Tuning a helical minibinder against a KH domain-containing protein

The starting design is a 63-residue minibinder that lays two helices across a mostly helical face of a KH domain-containing protein from a Deltaproteobacteria bacterium.

Target sequence: MTGAGKMSEEKPPDQEQDSQQAIAEQARQLCIRILSFFPLYETPRVRAWEEADKVMLEIDGDKSGILIGKHGQTLQALEFVLARIFQHQTNSKKRLQLDCEGYRKRRRLMLENLAQETAAEVAETKQAVALGPMSSEERKIIHLALKDHPLVFTESEDIPPDRQVVVKPREN

Starting binder: SDEEEYERYKRFFLAFYRGLKRSIRRTPKDDEEYREKRELYRTAKRILRDDFGVDDDDDLDDD

The binder's first helix sets Tyr9, Phe12, Phe13 and Phe16 against a largely hydrophobic patch. Its second helix adds Leu40 and Ile47, along with salt bridges to target Arg33 and Arg84. All structures here are predicted, and each effect comes from comparing computed interfaces rather than from measurement.

The first candidate is R8A, at an arginine resting against target Gln73. Versus the starting design, it is predicted to be an equally good binder, so the start remains the current lead. Ala8 only grazes target Ala77, which suggests the arginine adds little.

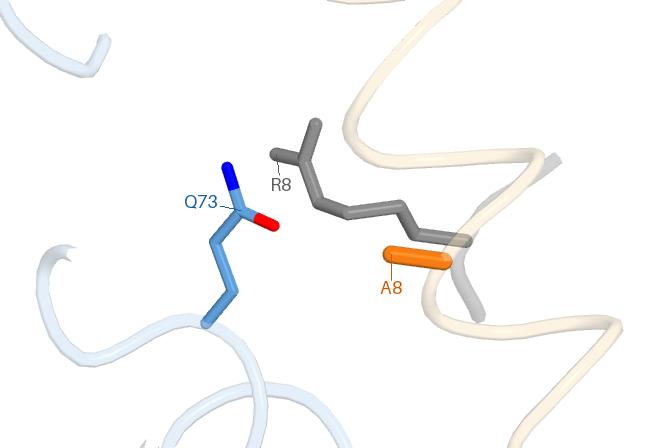
R8A beside target Gln73, with the old side chain gray, the new one orange and target residues blue. Dashes in these pictures mark polar contacts in a single prediction; the discussion ignores those that don't recur across predictions.

Next come F16L and D51N. Binder Phe16 sits among target Ile34, Phe37, Val81 and Ile85, while binder Asp51 pairs with target Arg84. Incorporating both is expected to reduce affinity sharply. No reliable pose emerges, and either the smaller hydrophobe or the lost charge could be responsible.

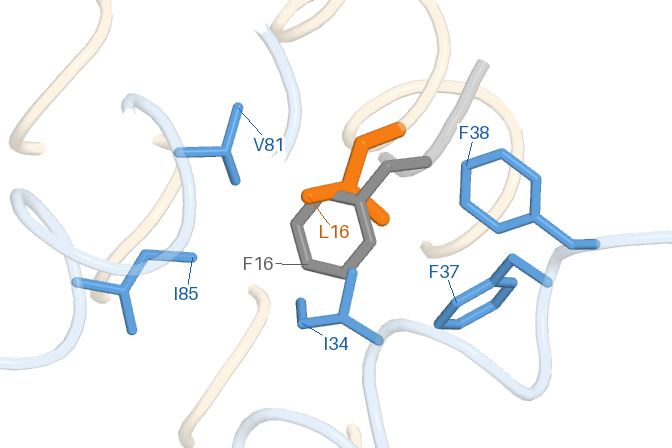
F16L among target Ile34, Phe37, Phe38, Val81 and Ile85.

Y9N with I47Y changes both helices. Binder Tyr9 hydrogen-bonds to target Gln76 and lies on Ala77 and Phe80; binder Ile47 meets target Arg84, Ile85 and His88. The binder bearing this pair is predicted to fall far short of the current lead. Its placement is uncertain, so lost packing at position 9 and crowding at 47 are only guesses.

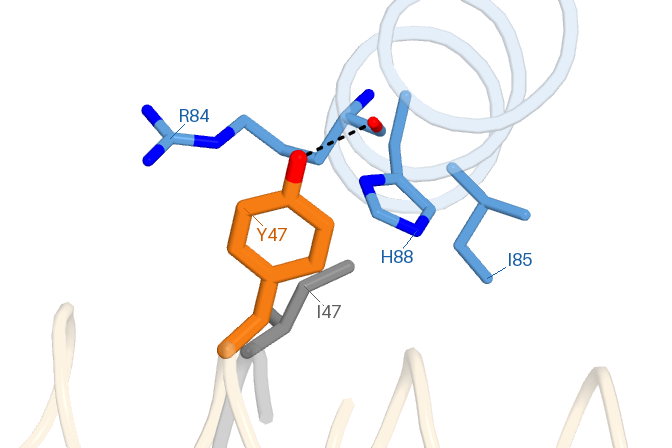
I47Y with target Arg84, Ile85 and His88.

L40H replaces a leucine touching target Arg33 and Ile85. With it, the modelled association seems to deteriorate. His40 contacts target Leu30 and Arg33, and both it and binder Thr43 hydrogen-bond to target Gln89. Those polar gains apparently do not repay the lost hydrophobic contact with target Ile85.

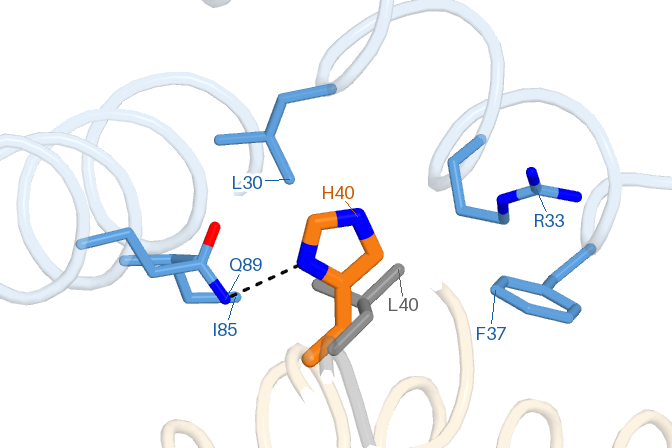
L40H with target Leu30, Arg33, Ile85 and Gln89.

The next mutation is F52L, at a ring lying against target Phe80. The predicted hold is neither tighter nor looser, and the mutation is not kept. Leu52 still reaches that target ring, so aromaticity looks dispensable here.

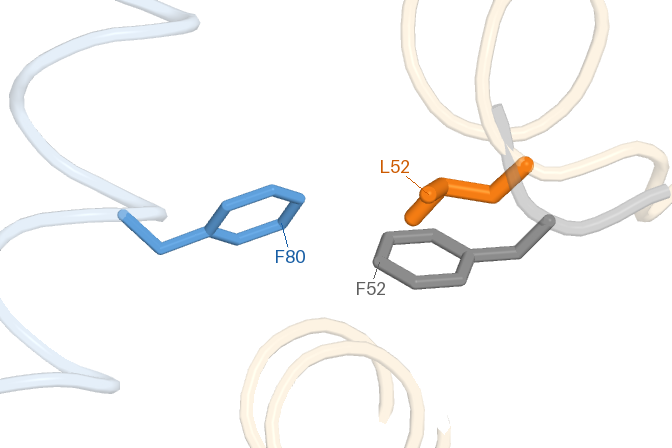
F52L beside target Phe80.

T43Y and I47F alter neighbors that both touch target Ile85 and His88, with binder Ile47 also on target Arg84. Versus the current lead, this candidate is predicted to be much the weaker binder. It cannot be placed with confidence; perhaps two rings a helical turn apart are too bulky.

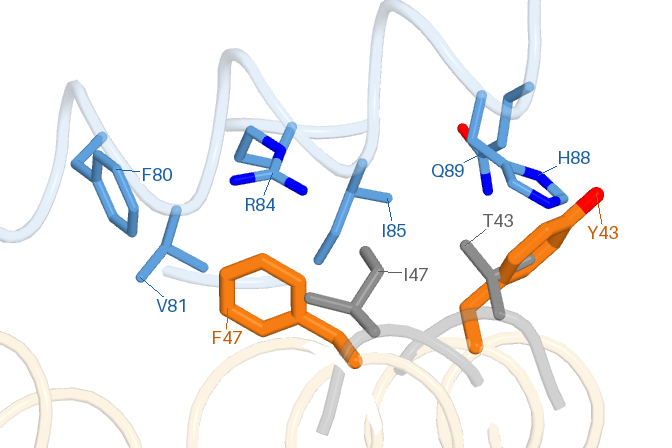
I47F and T43Y near target Arg84, Ile85, His88 and Gln89.

S23L changes a serine touching target Phe37. Incorporating it is expected to reduce affinity. Leu23 touches the same ring, so the contacts do not explain the loss.

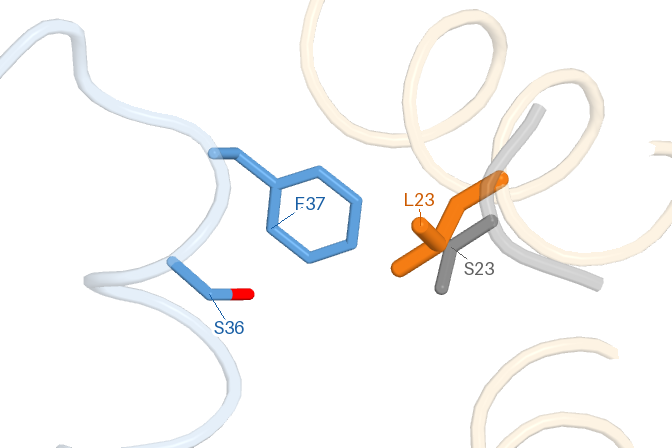
S23L beside target Ser36 and Phe37.

F12L comes with S23R. Binder Phe12 spans target Phe38, Thr74, Ala77, Leu78 and Val81, and binder Ser23 meets target Phe37. This candidate underperforms the current lead in the prediction. Leu12 keeps only target Ala77, while Arg23 retains its ring contact and hydrogen-bonds to the backbone of target Ser36. Thinner packing at 12 is a plausible cause, though not an isolated one.

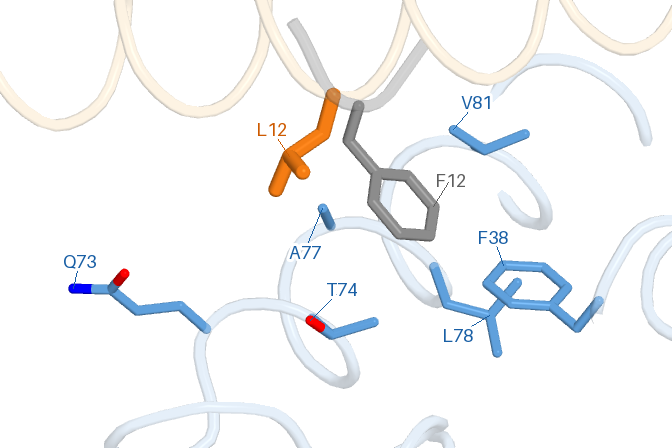
F12L facing target Phe38, Thr74, Ala77, Leu78 and Val81.

L40V returns to the leucine on target Arg33 and Ile85. With valine, the computed association seems to weaken. There is no trustworthy pose to inspect, but both substitutions here fit a need for a hydrophobe with leucine's reach.

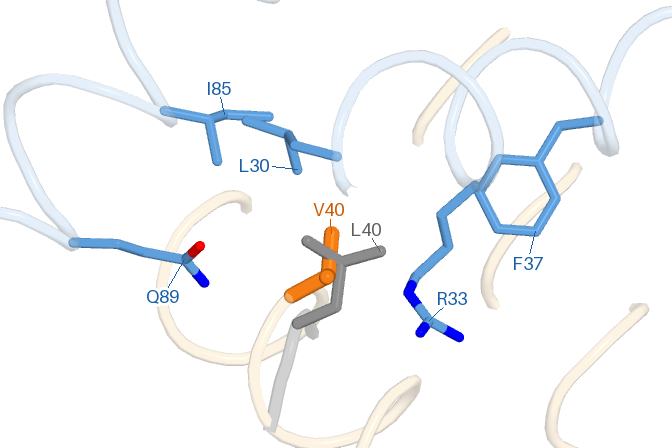
L40V with target Leu30, Arg33, Phe37 and Ile85.

Now the mutation is F12M, at the ring spanning target Phe38, Thr74, Ala77, Leu78 and Val81. The predicted hold is tighter, and this becomes the current lead. Met12 keeps all those partners except Leu78, while binder Thr43 loses target Ile85. The contacts alone do not explain the gain; a long, flexible chain may simply fit more comfortably.

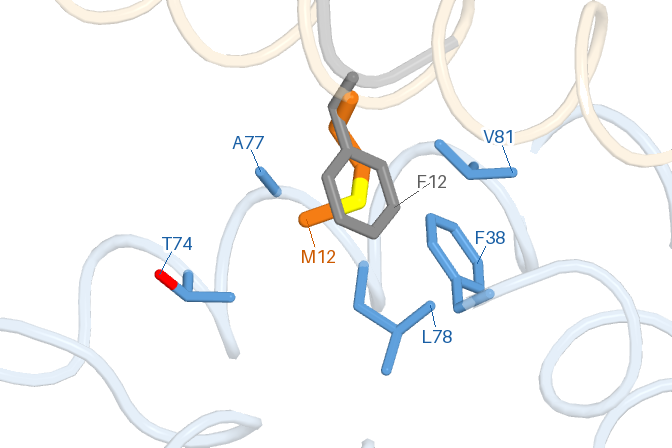
F12M facing target Phe38, Thr74, Ala77, Leu78 and Val81.

S1A and Y9R change a terminal serine that skims target Pro161 and Asp162, and the tyrosine on target Gln76, Ala77 and Phe80. Against the current lead, this is predicted to be a far weaker binder. Ala1 has no stable partner, and Arg9 keeps only target Phe80. Losing the tyrosine's hydrogen bond and packing seems the likelier cause.

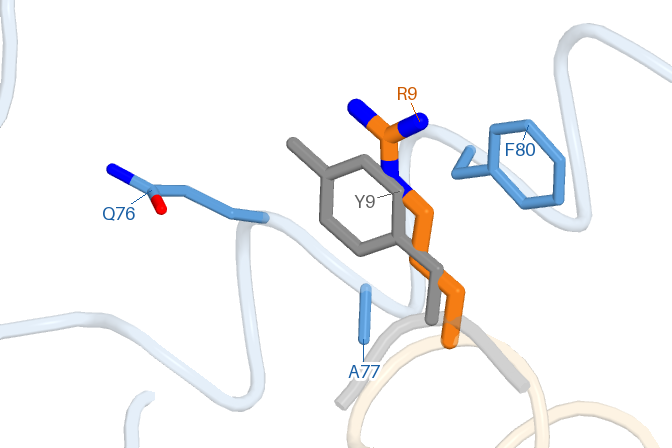
Y9R with target Gln76, Ala77 and Phe80.

Y9R next appears with M12Y, replacing that same tyrosine and the methionine on target Phe38, Thr74, Ala77 and Val81. Together they are expected to lower affinity. Arg9 again holds only target Phe80, and Tyr12 contacts target Ala77 and hydrogen-bonds to Gln76. That bond might partly replace the one lost at position 9, but much of the hydrophobic patch loses its partner.

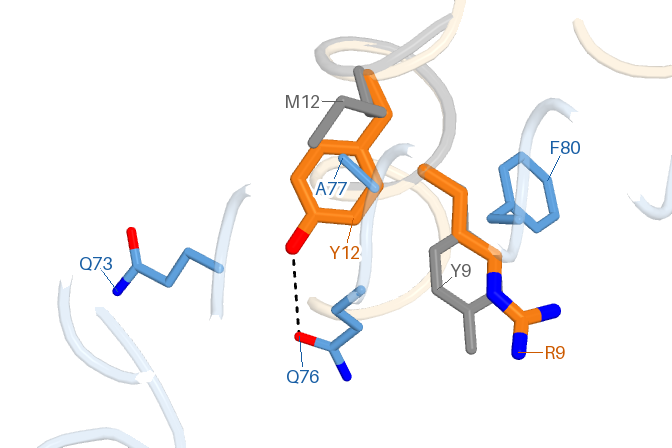
M12Y and Y9R near target Gln73, Gln76, Ala77 and Phe80, with the old binder laid onto the new pose.

R8M and A15K change the arginine on target Gln73 and an alanine just brushing target Phe37 and Phe38. The binder bearing both is predicted to outperform the current lead, and takes its place. Met8 lies along target Gln73, Gln76 and Ala77, and Lys15 leans on target Phe38. Both seem to extend the packing around binder Met12, so neither gets sole credit.

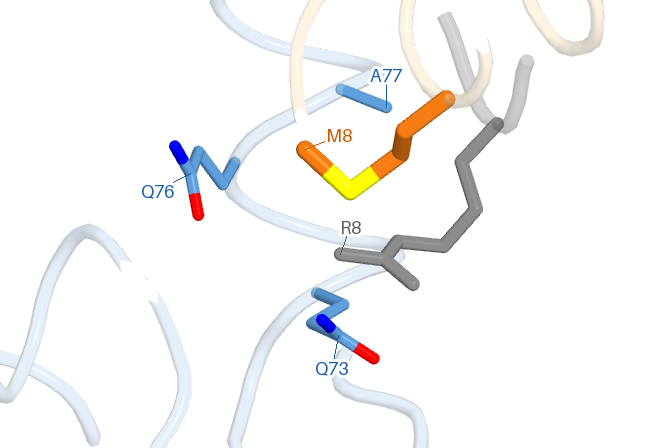
R8M with target Gln73, Gln76 and Ala77.

E33D and F52I alter a glutamate in marginal contact with target Arg33 and the ring on target Phe80. With these, the modelled association seems to deteriorate. Binder Asp33 forms a salt bridge to target Arg33, but Ile52 hardly reaches target Phe80. Target Gln76 also loses its contact with binder Met8 and its hydrogen bond to binder Tyr9. These losses may outweigh the new bridge.

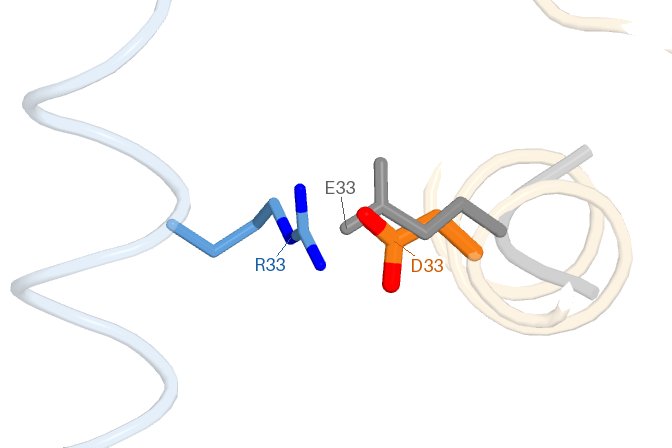
E33D beside target Arg33.

Then comes E5I. In the current lead, binder Glu5 hydrogen-bonds to target Gln76 and Ser136 and forms a salt bridge with target Lys140. The predicted hold is far looser. Ile5 merely brushes target Ser136, and a hydrocarbon side chain can supply none of those polar bonds, which probably explains the drop.

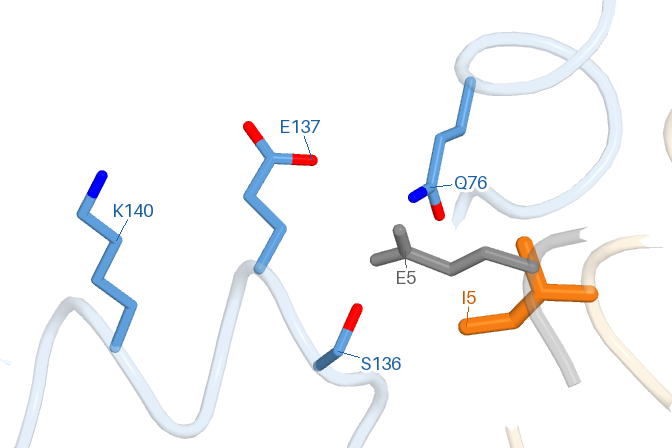
E5I with target Gln76, Ser136, Glu137 and Lys140.

E5S with M12F changes that same glutamate and the methionine on target Phe38, Thr74, Ala77 and Val81. Versus the current lead, this is expected to be a much weaker binder. Ser5 finds no lasting contact, while Phe12 regains its original partners. Given the earlier single mutations, both changes probably contribute.

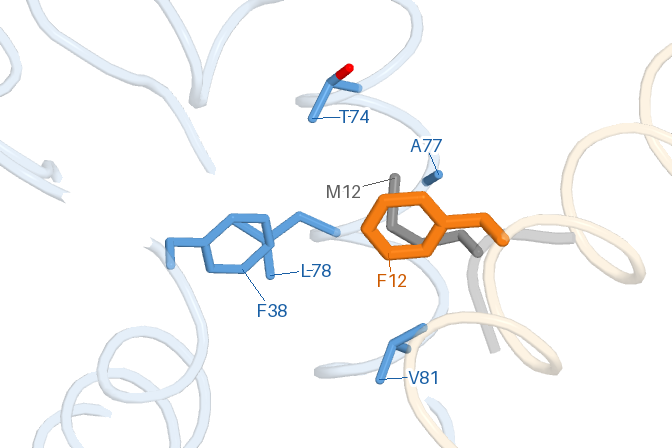
M12F facing target Phe38, Thr74, Ala77, Leu78 and Val81.

S1Q and I47D replace the serine now skimming target Ser136, Arg139 and Arg163, and the isoleucine on target Arg84 and Ile85. Incorporating them is predicted to cut affinity greatly. Gln1 rests on target Arg163, and Asp47 gains a salt bridge to target Arg84 and a hydrogen bond to His88. However, binder positions 47 and 13 both lose target Ile85, suggesting that hydrophobic cover matters more.

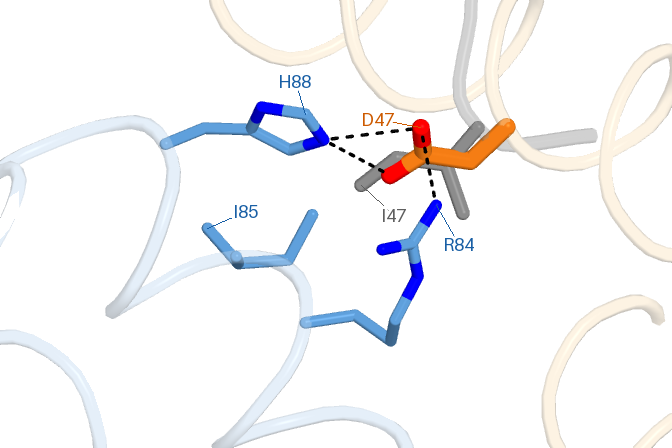
I47D with target Arg84, Ile85 and His88.

S1D and M12I change the same loosely placed serine and the methionine on target Phe38, Thr74, Ala77 and Val81. This candidate is predicted to underperform the current lead. Asp1 touches target Ser136 and pairs with Arg139, but Ile12 keeps only target Phe38 and Ala77. The shorter, branched chain may lack the necessary reach, though its effect is not isolated.

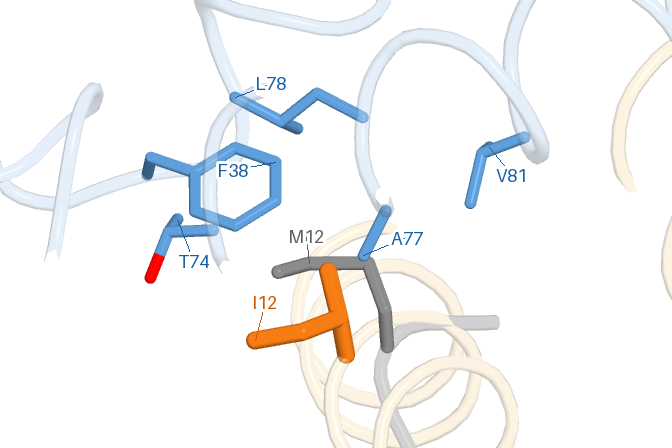
M12I facing target Phe38, Thr74, Ala77, Leu78 and Val81.

The best design overall carries R8M, F12M and A15K, and is predicted to bind far better than the start.

Final binder: SDEEEYEMYKRMFLKFYRGLKRSIRRTPKDDEEYREKRELYRTAKRILRDDFGVDDDDDLDDD

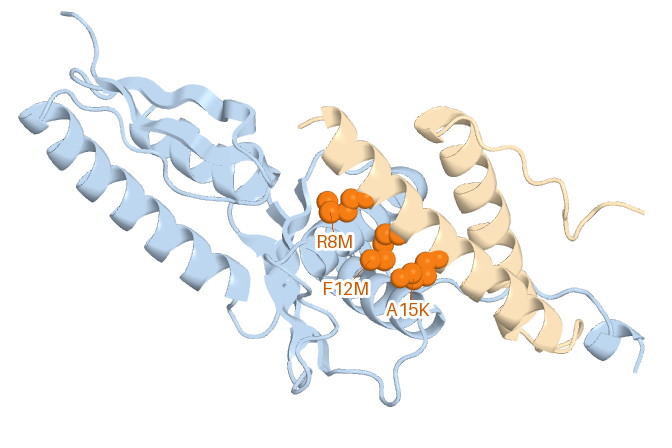
The final complex, with the target pale blue, the binder pale orange and side chains that differ from the start as orange spheres.

The predictions favor hydrophobic cover over target Phe37, Phe38, Ala77, Val81 and Ile85. On the binder, that means flexible methionine at 12, Phe13 and Phe16 retained, and aliphatic Leu40 and Ile47, with Met8 and Lys15 as a pair at the edge. Position 52 accepts phenylalanine or leucine against target Phe80. Among polar contacts, the clearest preference is binder Glu5 facing target Gln76, Ser136 and Lys140. Binder Tyr9 and Asp51 also look worth keeping, although they are only changed alongside other residues.

The predictions disfavor shorter branched chains at binder position 12, large residues at 23, paired rings at 43 and 47, and trading contact with target Ile85 for a new hydrogen bond or salt bridge.